# Designing a minibinder against an NmrA-like domain-containing protein

The binder covers a varied surface on its target, an NmrA-like domain-containing protein: a positively charged patch of arginines, a region mixing aromatic and acidic side chains, and a neighbouring stretch of helix and loop. The binder has 74 residues and reaches this surface with both helices and loops.

Target sequence: MDTMAGQDMDQLPLIAVTGVTGNIGGAAAAALSAEGYPLRLLARVSSLGRVPRLKGAQAAPFIFGYDPQTVEALRGVGTVFMVSAHEGPGRVQEHKGFVDAAQEAGVRHLVYLSFDGASEDADFTLGRDHYATEEYIKKSGLPYTFLRDNFYIEAFIEWGKSGIIAGPAGDGRVSAVSQRDVAAAVTAILRNPALHSNTTYTLTGPQSLTLGEIAGILSRETGTAVTYKNETLEEAYASRRAQYDVPDWEPDAWVSTYTAIGSGRLAGVTHDVELITGALPLSFEDVLRISGQETR

Starting binder: MTKEEIKEILEEFKLYLYEVYLEPYMQTEFMSPEKVKKKMLEFLNYLEEEGIKFTEEEIEELKAKALKLFFKNV

Predicted starting complex, target first:
């Protein structure tokens, strides 16, 4: 009997990718395209010109939110990779609308990029948005995969370029993860979403580090002095309000980044990157060395 | 450029930053003035590839206003 051989040529399910102009969605789309997966690359109308041209991929306009354009962008899609919408007070409603559109369009699986420690009362204020979104996806009945990542190694590298990292993290530890590893995990899940149905993964790097230790790594690897200043909560708000002219929700998110680290809730190291990808996650040193080679 | 055109470009620039650099956990606090100016130039280059032309004066104005999106006293 040879029934399996006759079905190997069946069309692969269409995969929709959001965040395709960014580091994670862009890398996942490129990898899947190179492997012959049919893709629909979702971007805002104003961003369509920046969508990469990839084999087997078509760009489609969408918005985060419930909209006929978004429903149409998702029609015929088997699996969608959903990143978060632009940070802001309306983000959860935009996410719920997107989930409603995916459900109406008949999407069969939703992969959502969430955050480690997502909970209703998360210290990281934007982590509450991720919890609300996860709960709504579960209530929708859509088969899902949640990827709860951590703060990015790449973010700390960028921030260390000023020479000072400052915030109220105390002696808290963070298990920062490379965007490269998050993209690799997304790619692996999108190849075979059924293997990951109704599963939550926690994606971390291999190191649980204090901000002082991160500053030390940055200093050593770049040759530029980087220090960590532990602020009180009052100092953290005062310094940011003196420097930045932004709505209050932004300093709340910035400061809560550090108090979340200080809480210890982001300190756990998991093996889920390796479980999903088959490769060990990158360390801070690894990411710094890769970045140095790419700029040559 | 009109004030409304500048406002629209600045709003699209904020979305560009989020889409291509900041991502969900790389918040605006991580931006330095140097990085904001560099990213504005990258964004304007994309718009020029789509046929929109900017004078040097317009580019410098947009870079300066981009700094004001995030920083006091600039």
């Amino acid at each position: 009997m040879d029934t399996m051989a006759g079905q190997d040529m069946d069309q692969l399910p269409l995969i929709a990718v959001t965040g395709v102009t960014g580091n994670i969605g862009g890398a996942a789309a490129a990898a899947l395209s190179a492997e012959g997966y049919p893709l629909r690359l979702l971007a805002r109308v104003s961003s369509l010109g920046r969508v990469p041209r990839l084999k087997g991929a078509q760009a489609a306009p969408f918005i985060f939110g419930y909209d006929p354009q978004t429903v149409e962008a998702l029609r015929g899609v088997g699996t969608v990779f959903m990143v978060s919408a632009h940070e802001g007070p309306g983000r959860v409603q935009e996410h719920k609308g997107f989930v409603d559109a995916a459900q109406e369009a008949g999407v069969r699986h939703l992969v959502y990029l969430s955050f480690d420690g997502a909970s209703e009362d998360a210290d990281f204020t934007l982590g509450r948005d991720h919890y609300a979104t996860e709960e709504y996806i579960k209530k929708s009945g859509l088969p899902y995969t949640f990827l709860r990542d951590n703060f990015y190694i790449e973010a700390f590298i960028e921030w260390g370029k000023s020479g000072i990292i400052a915030g109220p993290a105390g002696d808290g530890r963070v298990s920062a993860v490379s965007q490269r590893d998050v993209a690799a995990a997304v790619t692996a899940i999108l190849r075979n979403p059924a293997l990951h149905s109704n599963t939550t993964y926690t994606l971390t790097g291999p190191q649980s580090l204090t901000l002082g230790e991160i500053a030390g790594i940055l200093s050593r690897e770049t040759g530029t002095a980087v220090t960590y200043k532990n602020e009180t909560l009052e100092e953290a708000y005062a310094s940011r309000r003196a420097q930045y002219d932004v709505p209050d929700w932004e300093p709340d998110a910035w400061v809560s980044t550090y108090t979340a680290i200080g809480s210890g809730r982001l300190a756990g190291v998991t093996h889920d990157v390796e479980l999903i990808t088959g490769a060990l996650p990158l360390s801070f040193e690894d990411v710094l060395r890769i970045s140095g080679q790419e700029t040559r | 450029m009109t004030k409304e055109e500048i406002k629209e470009i600045l709003e699209e620039f904020k979305l560009y930053l989020y889409e291509v650099y900041l991502e969900p956990y790389m918040q605006t606090e991580f931006m330095s003035p140097e990085k904001v100016k560099k990213k504005m130039l990258e964004f304007l280059n994309y718009l020029e590839e789509e046929g929109i032309k900017f004078t040097e004066e317009e580019i410098e104005e947009l870079k300066a206003k981009a700094l004001k999106l995030f920083f006091k006293n600039v």

All structures and all shifts in binding described here are computed, and none has been checked by experiment. Each round alters the parent sequence, meaning the best binder so far, and its changes carry forward only if predicted binding improves.

1. Do Y16K and Y25F make a stronger binder, a weaker one, or no difference? A much weaker one is predicted. In the parent sequence, Tyr16 rests against target Arg50, while loop residue Tyr25 sits among target Phe115, Phe124, Phe151 and Tyr152. The variant cannot be placed reliably, so its contacts are unknown. Lysine may be repelled by Arg50, but the missing hydroxyl at position 25 could also matter.

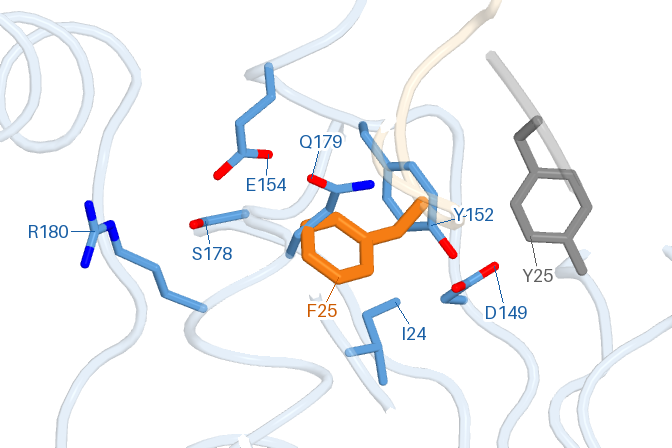
Y25F is overlaid on the parent's pose near target Asp149 and Tyr152, with the old side chain gray, the new one orange and target residues blue. In every panel, a dashed line is a polar contact in that particular model; some don't hold up in repeat predictions, and the text doesn't count them.

2. Do E19F and E23R reduce affinity? Yes, predicted affinity falls sharply. Glu19, on the binder's first helix, forms salt bridges with target Arg44 and Arg50 and a hydrogen bond to Ser47. Binder Glu23 bonds to the backbone of target Asn23. No dependable pose emerges for the variant, but removing acids and adding a positive charge plausibly suits this basic patch poorly.

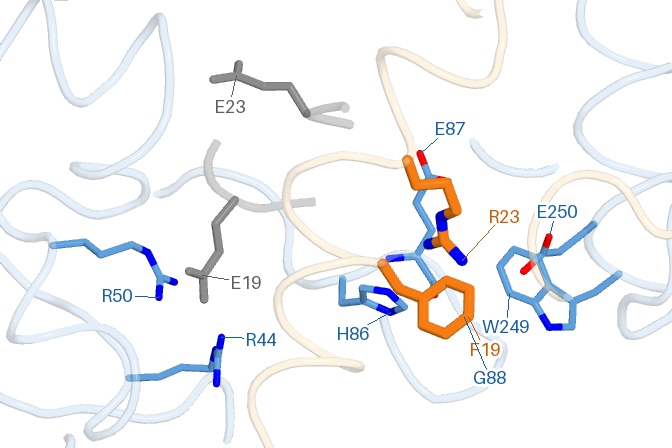
E23R and E19F are overlaid on the parent's pose, with target Arg44, Arg50, Glu87 and Glu250.

3. Do Y18F, V20T and T28I make the binder stick better? Yes, modelled binding improves, and this becomes the parent sequence. Phe18 extends the old contact with target His86 to Ala85 and Glu87. Ile28 trades threonine's hydrogen bond to target Glu250 for packing against Trp254, while Thr20, like valine, only grazes the target. Better nonpolar packing may outweigh the lost bonds, which include binder Gln27's to target Thr257, though no single change can be credited.

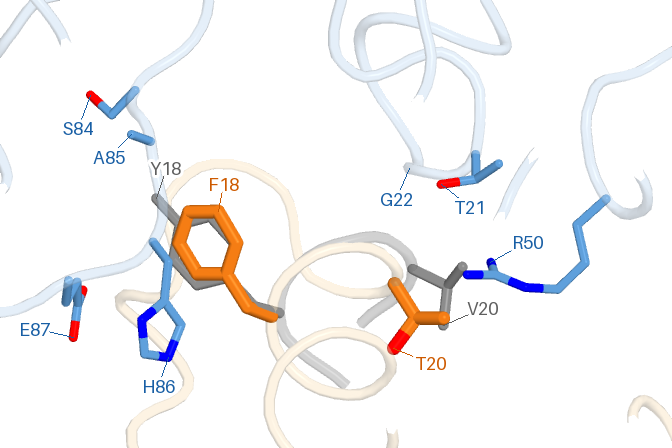
Y18F and V20T appear with target Thr21, Ala85, His86 and Glu87.

4. Are Y16E, F18N and F70E affinity-enhancing, affinity-reducing or neutral? Strongly affinity-reducing, by prediction. They remove the rings lying against target Arg50 and His86, along with that of binder Phe70, whose backbone bonds to target Asp245. The variant's placement is uncertain, but these polar replacements probably cannot supply the same broad packing surfaces.

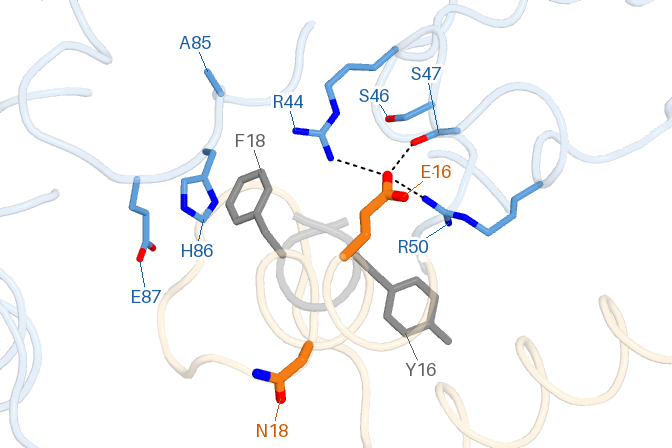
Y16E and F18N appear with target Arg44, Arg50 and His86.

5. How do T20Y and K72Q change affinity? They are predicted to lower it. Tyr20 remains at the fringe of the interface. Near the binder's end, Gln72 keeps lysine's packing along target Gln243 to Asp245, but bonds to the backbone of Tyr244 instead of Arg241. Binder Glu19 also loses its backbone bond to target Gly22, perhaps because its bulkier neighbour shifts the helix.

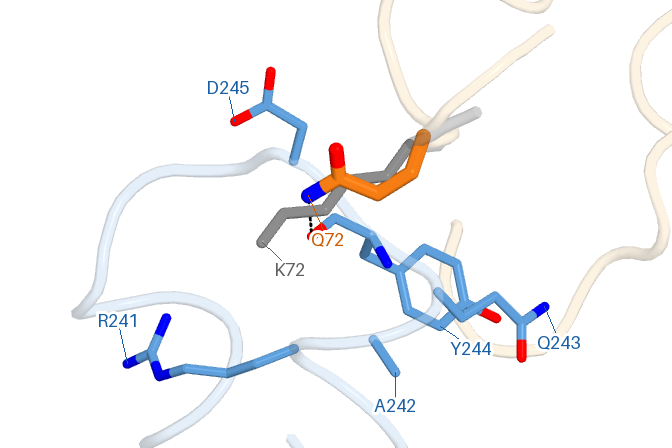
K72Q appears beside target Arg241 through Asp245.

6. Do E12H, L22A and L69M leave the binder stronger, weaker or unchanged? Weaker, in the model. Glu12, on the first helix, makes a salt bridge with target Arg44 and a hydrogen bond to Ser46, whereas His12 merely brushes Ser46. Binder positions 22 and 69 have little or no target contact either way, so the lost charge pair is the likeliest explanation.

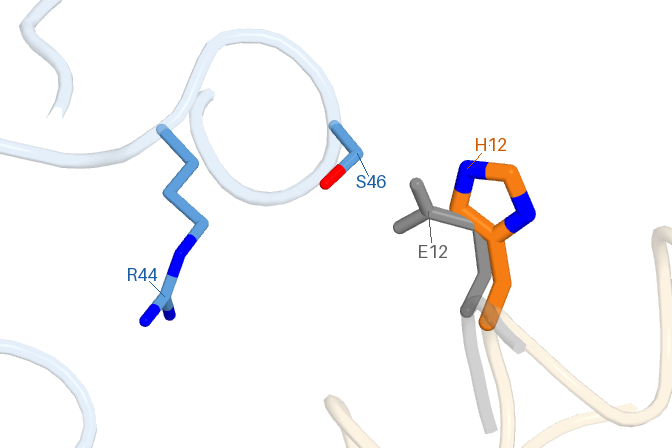
E12H appears with target Arg44 and Ser46.

7. Do E19D, M26E and F71L reduce affinity? Yes, the computed drop is large. Asp19 preserves glutamate's contacts, and Leu71 still lies against target Tyr244. Glu26, however, gives up methionine's packing on target Ala155 and only skims Glu87, and binder Glu12 loses its bridge to target Arg44. Putting a charge at a nonpolar contact may account for part of the cost.

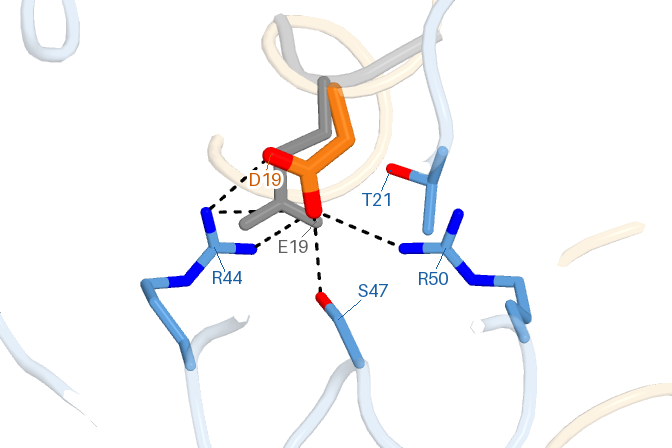
E19D appears with target Arg44, Ser47 and Arg50.

8. Do P24G and Y25H help the binder stick? Yes, predicted binding improves, and both join the parent sequence. His25 retains packing with target Phe115 and Tyr152, leaves Phe124 and Phe151, and adds hydrogen bonds to Asp149 and Tyr152. Binder Glu23 gains a bond to target Asn23. Gly24, like proline, hardly meets the target, but its flexibility may help the smaller, polar ring settle.

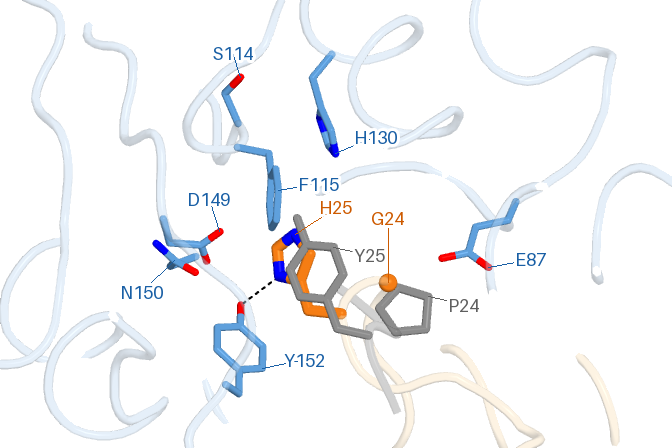
Y25H and P24G appear with target Glu87, Phe115, Asp149 and Tyr152.

9. Are E29Y and K35G affinity-enhancing, affinity-reducing or neutral? The prediction is heavily affinity-reducing. Loop residue Glu29 pairs with target Arg240 and nestles against Tyr244 and Trp254, while Tyr29 lies on target Trp159 instead. Gly35, in the second helix, loses lysine's salt bridge to target Glu158. Binder Tyr21, Glu23 and His25 also lose hydrogen bonds, suggesting a wider disturbance.

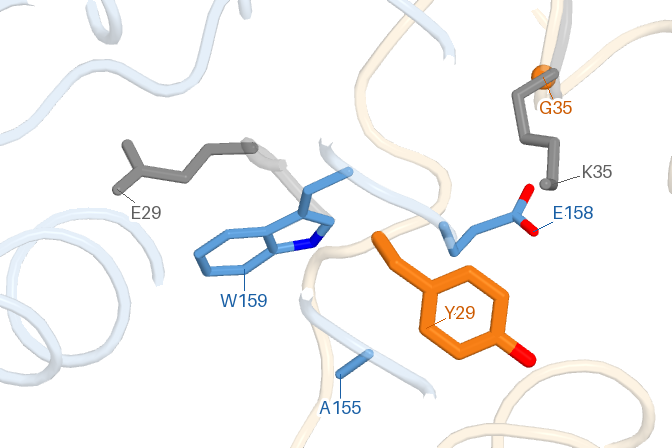
E29Y and K35G appear with target Ala155, Glu158 and Trp159, with the old binder overlaid on the new pose.

10. How do E12S and N73Y affect affinity? They are expected to lower it greatly. Short, uncharged Ser12 holds neither target Arg44 nor Ser46, and Tyr73, like asparagine, scarcely reaches target Ala242. Binder His25 picks up target His130, but binder Glu23 loses its bond to target Gln179. Suspicion again falls on the missing acid at position 12.

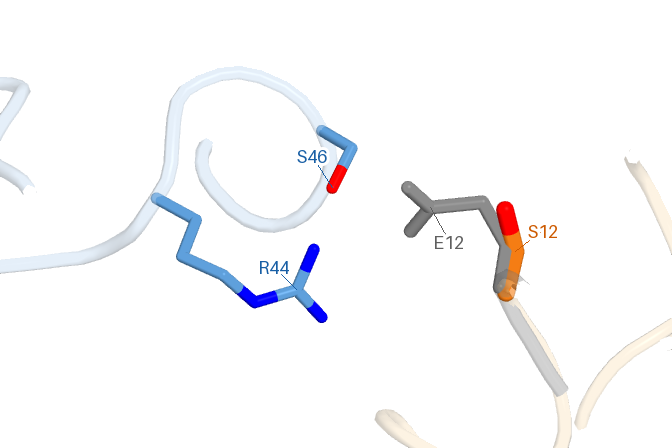
E12S appears with target Arg44 and Ser46.

11. Do E12R, L15W and F30V give a stronger, weaker or unchanged binder? A far weaker one, as modelled. Arg12 replaces the partner of target Arg44 with a like charge. Trp15 keeps leucine's contacts with target Arg44 and His86, while the smaller Val30 holds target Trp159 but loses Ala155. Binder Phe18, Thr20 and Glu23 shed contacts too, so both charge and fit may suffer.

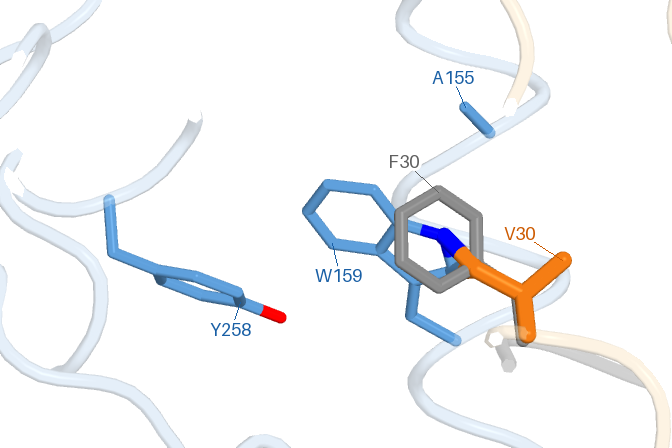
F30V appears with target Ala155, Trp159 and Tyr258.

12. Do E29K and F71E reduce affinity? Yes, by a wide predicted margin. Lys29 still touches target Trp254 but loses the Arg240 salt bridge and the Tyr244 contacts. Glu71 makes only glancing contact with target Tyr244, where phenylalanine had packed. Both the charge reversal and the lost ring probably loosen the hold on this region.

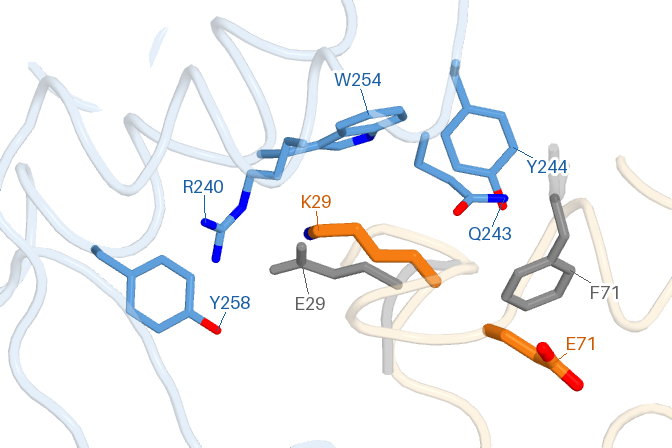
E29K and F71E appear with target Arg240, Tyr244 and Trp254.

13. Do F18Y, H25Y and I28T make the binder stick better? No, computed binding worsens. With these starting residues restored, Tyr18 packs only against target His86, Tyr25 lacks histidine's bonds to target Asp149 and Tyr152, and Thr28 hardly reaches target Trp254. This supports the parent's residues as a group without separating their contributions.

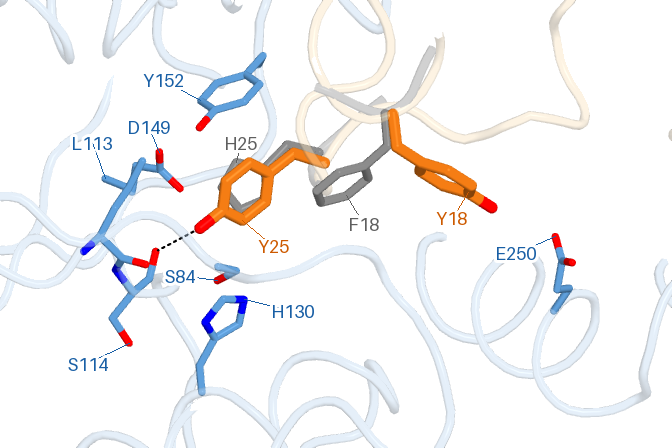
H25Y and F18Y appear with target Ser84, His130, Asp149 and Tyr152.

14. Are Y16F and F30H affinity-enhancing, affinity-reducing or neutral? Roughly neutral by prediction, so the parent sequence stays. Phe16 still rests on target Arg50, suggesting that the hydroxyl is dispensable. His30 loses target Ala155 but stays against Trp159 and hydrogen-bonds to it, which may be an even trade.

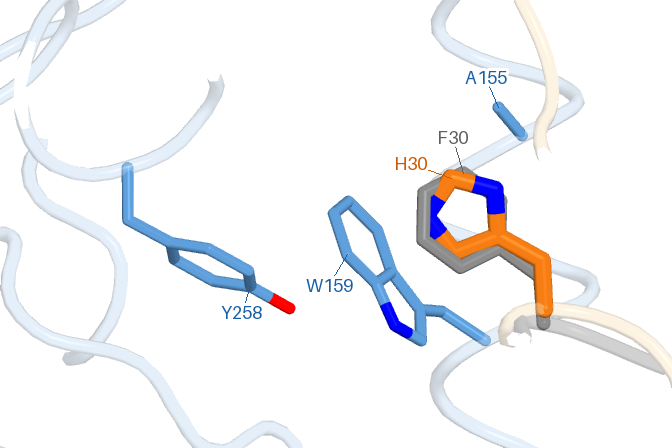
F30H appears with target Ala155, Trp159 and Tyr258.

15. How do E23I and L69M change affinity? The model suggests they lower it. Ile23 exchanges glutamate's hydrogen bonds to target Asn23 and Gln179 for packing on Tyr152 and Ala155. Met69 has no stable contact, where leucine had only faint ones. Nearby binder residues gain some bonds and lose others, apparently without making up for glutamate's polar network.

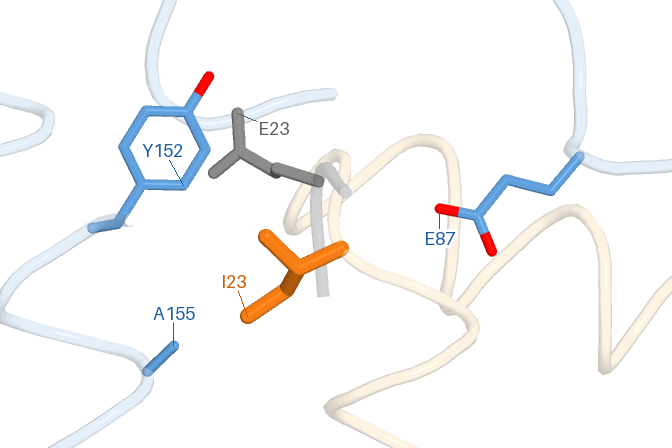
E23I appears with target Glu87, Tyr152 and Ala155, with the old binder overlaid on the new pose.

16. Do L41K and F43H make the binder stronger, weaker or no different? Stronger, by prediction, and both second-helix changes enter the parent sequence. His43 hydrogen-bonds to target Arg50, which phenylalanine only brushed, probably through a ring nitrogen acting as acceptor. Binder Tyr46 gains a bond to the backbone of target Ser46, while binder Glu19 loses its bond to target Ser47. Position 41 makes no lasting contact before or after, though lysine could contribute indirectly.

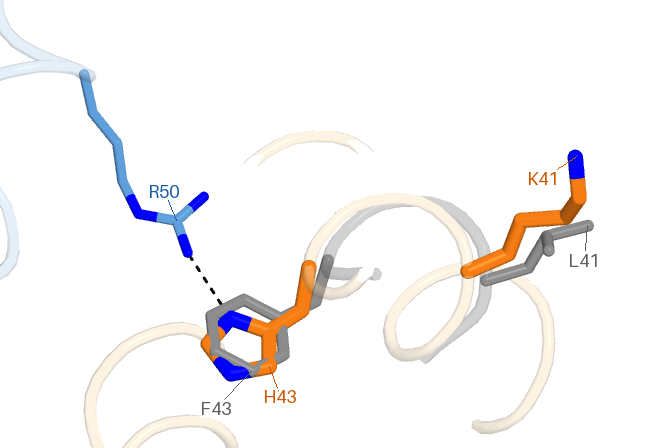
F43H and L41K appear with target Arg50.

17. Do L22F and Q27H reduce affinity? No, predicted affinity stays about level, and neither is kept. Position 22 still has no persistent target contact. His27 reproduces glutamine's packing on target Trp254 and its hydrogen bond to Thr257, present again in this parent, so either polar side chain seems to serve.

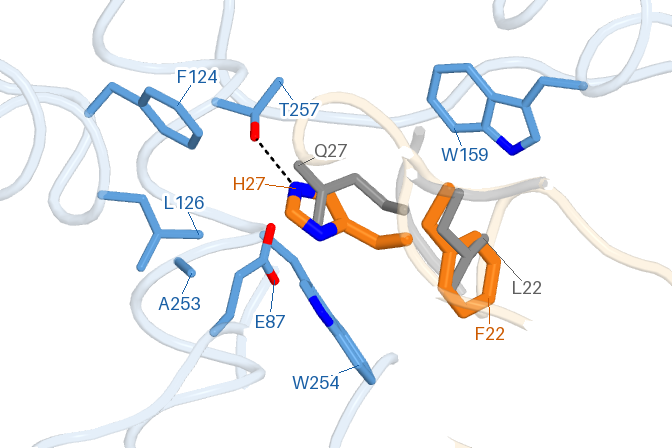
Q27H and L22F appear with target Trp159, Trp254 and Thr257.

The best design comes from round 16 and is predicted to bind far better than the start, with a confidently modelled interface. It carries Y18F, V20T, P24G, Y25H, T28I, L41K and F43H.

Final binder: MTKEEIKEILEEFKLYLFETYLEGHMQIEFMSPEKVKKKMKEHLNYLEEEGIKFTEEEIEELKAKALKLFFKNV

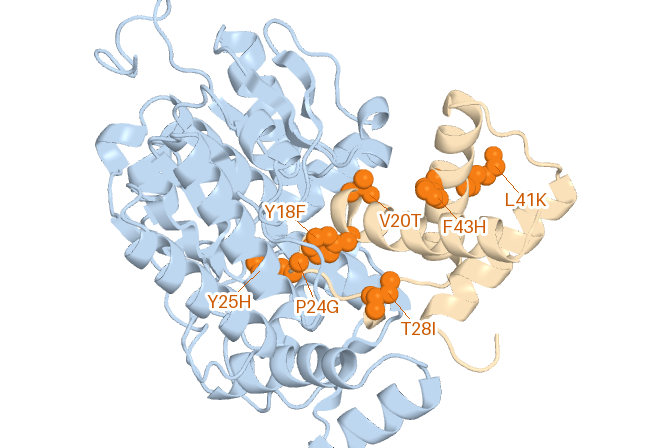
The final complex shows the target in pale blue and the binder in pale orange, with side chains that differ from the start as orange spheres.

Because every round combines changes, preferences at single positions remain inferences. The predictions favor acids at binder positions 12 and 19, facing target Arg44, and at 29, facing target Arg240. They favor hydrogen-bonding side chains at 23 (glutamate for target Asn23 and Gln179), at 25 (histidine, following a glycine, for target Asp149 and Tyr152) and at 43 (histidine for target Arg50). For packing, they favor rings at binder positions 16, 18, 30 and 71, and isoleucine at 28 against target Trp254. They argue against removing or reversing the binder's interface acids, and against placing charges at its packing positions 16, 26 and 71.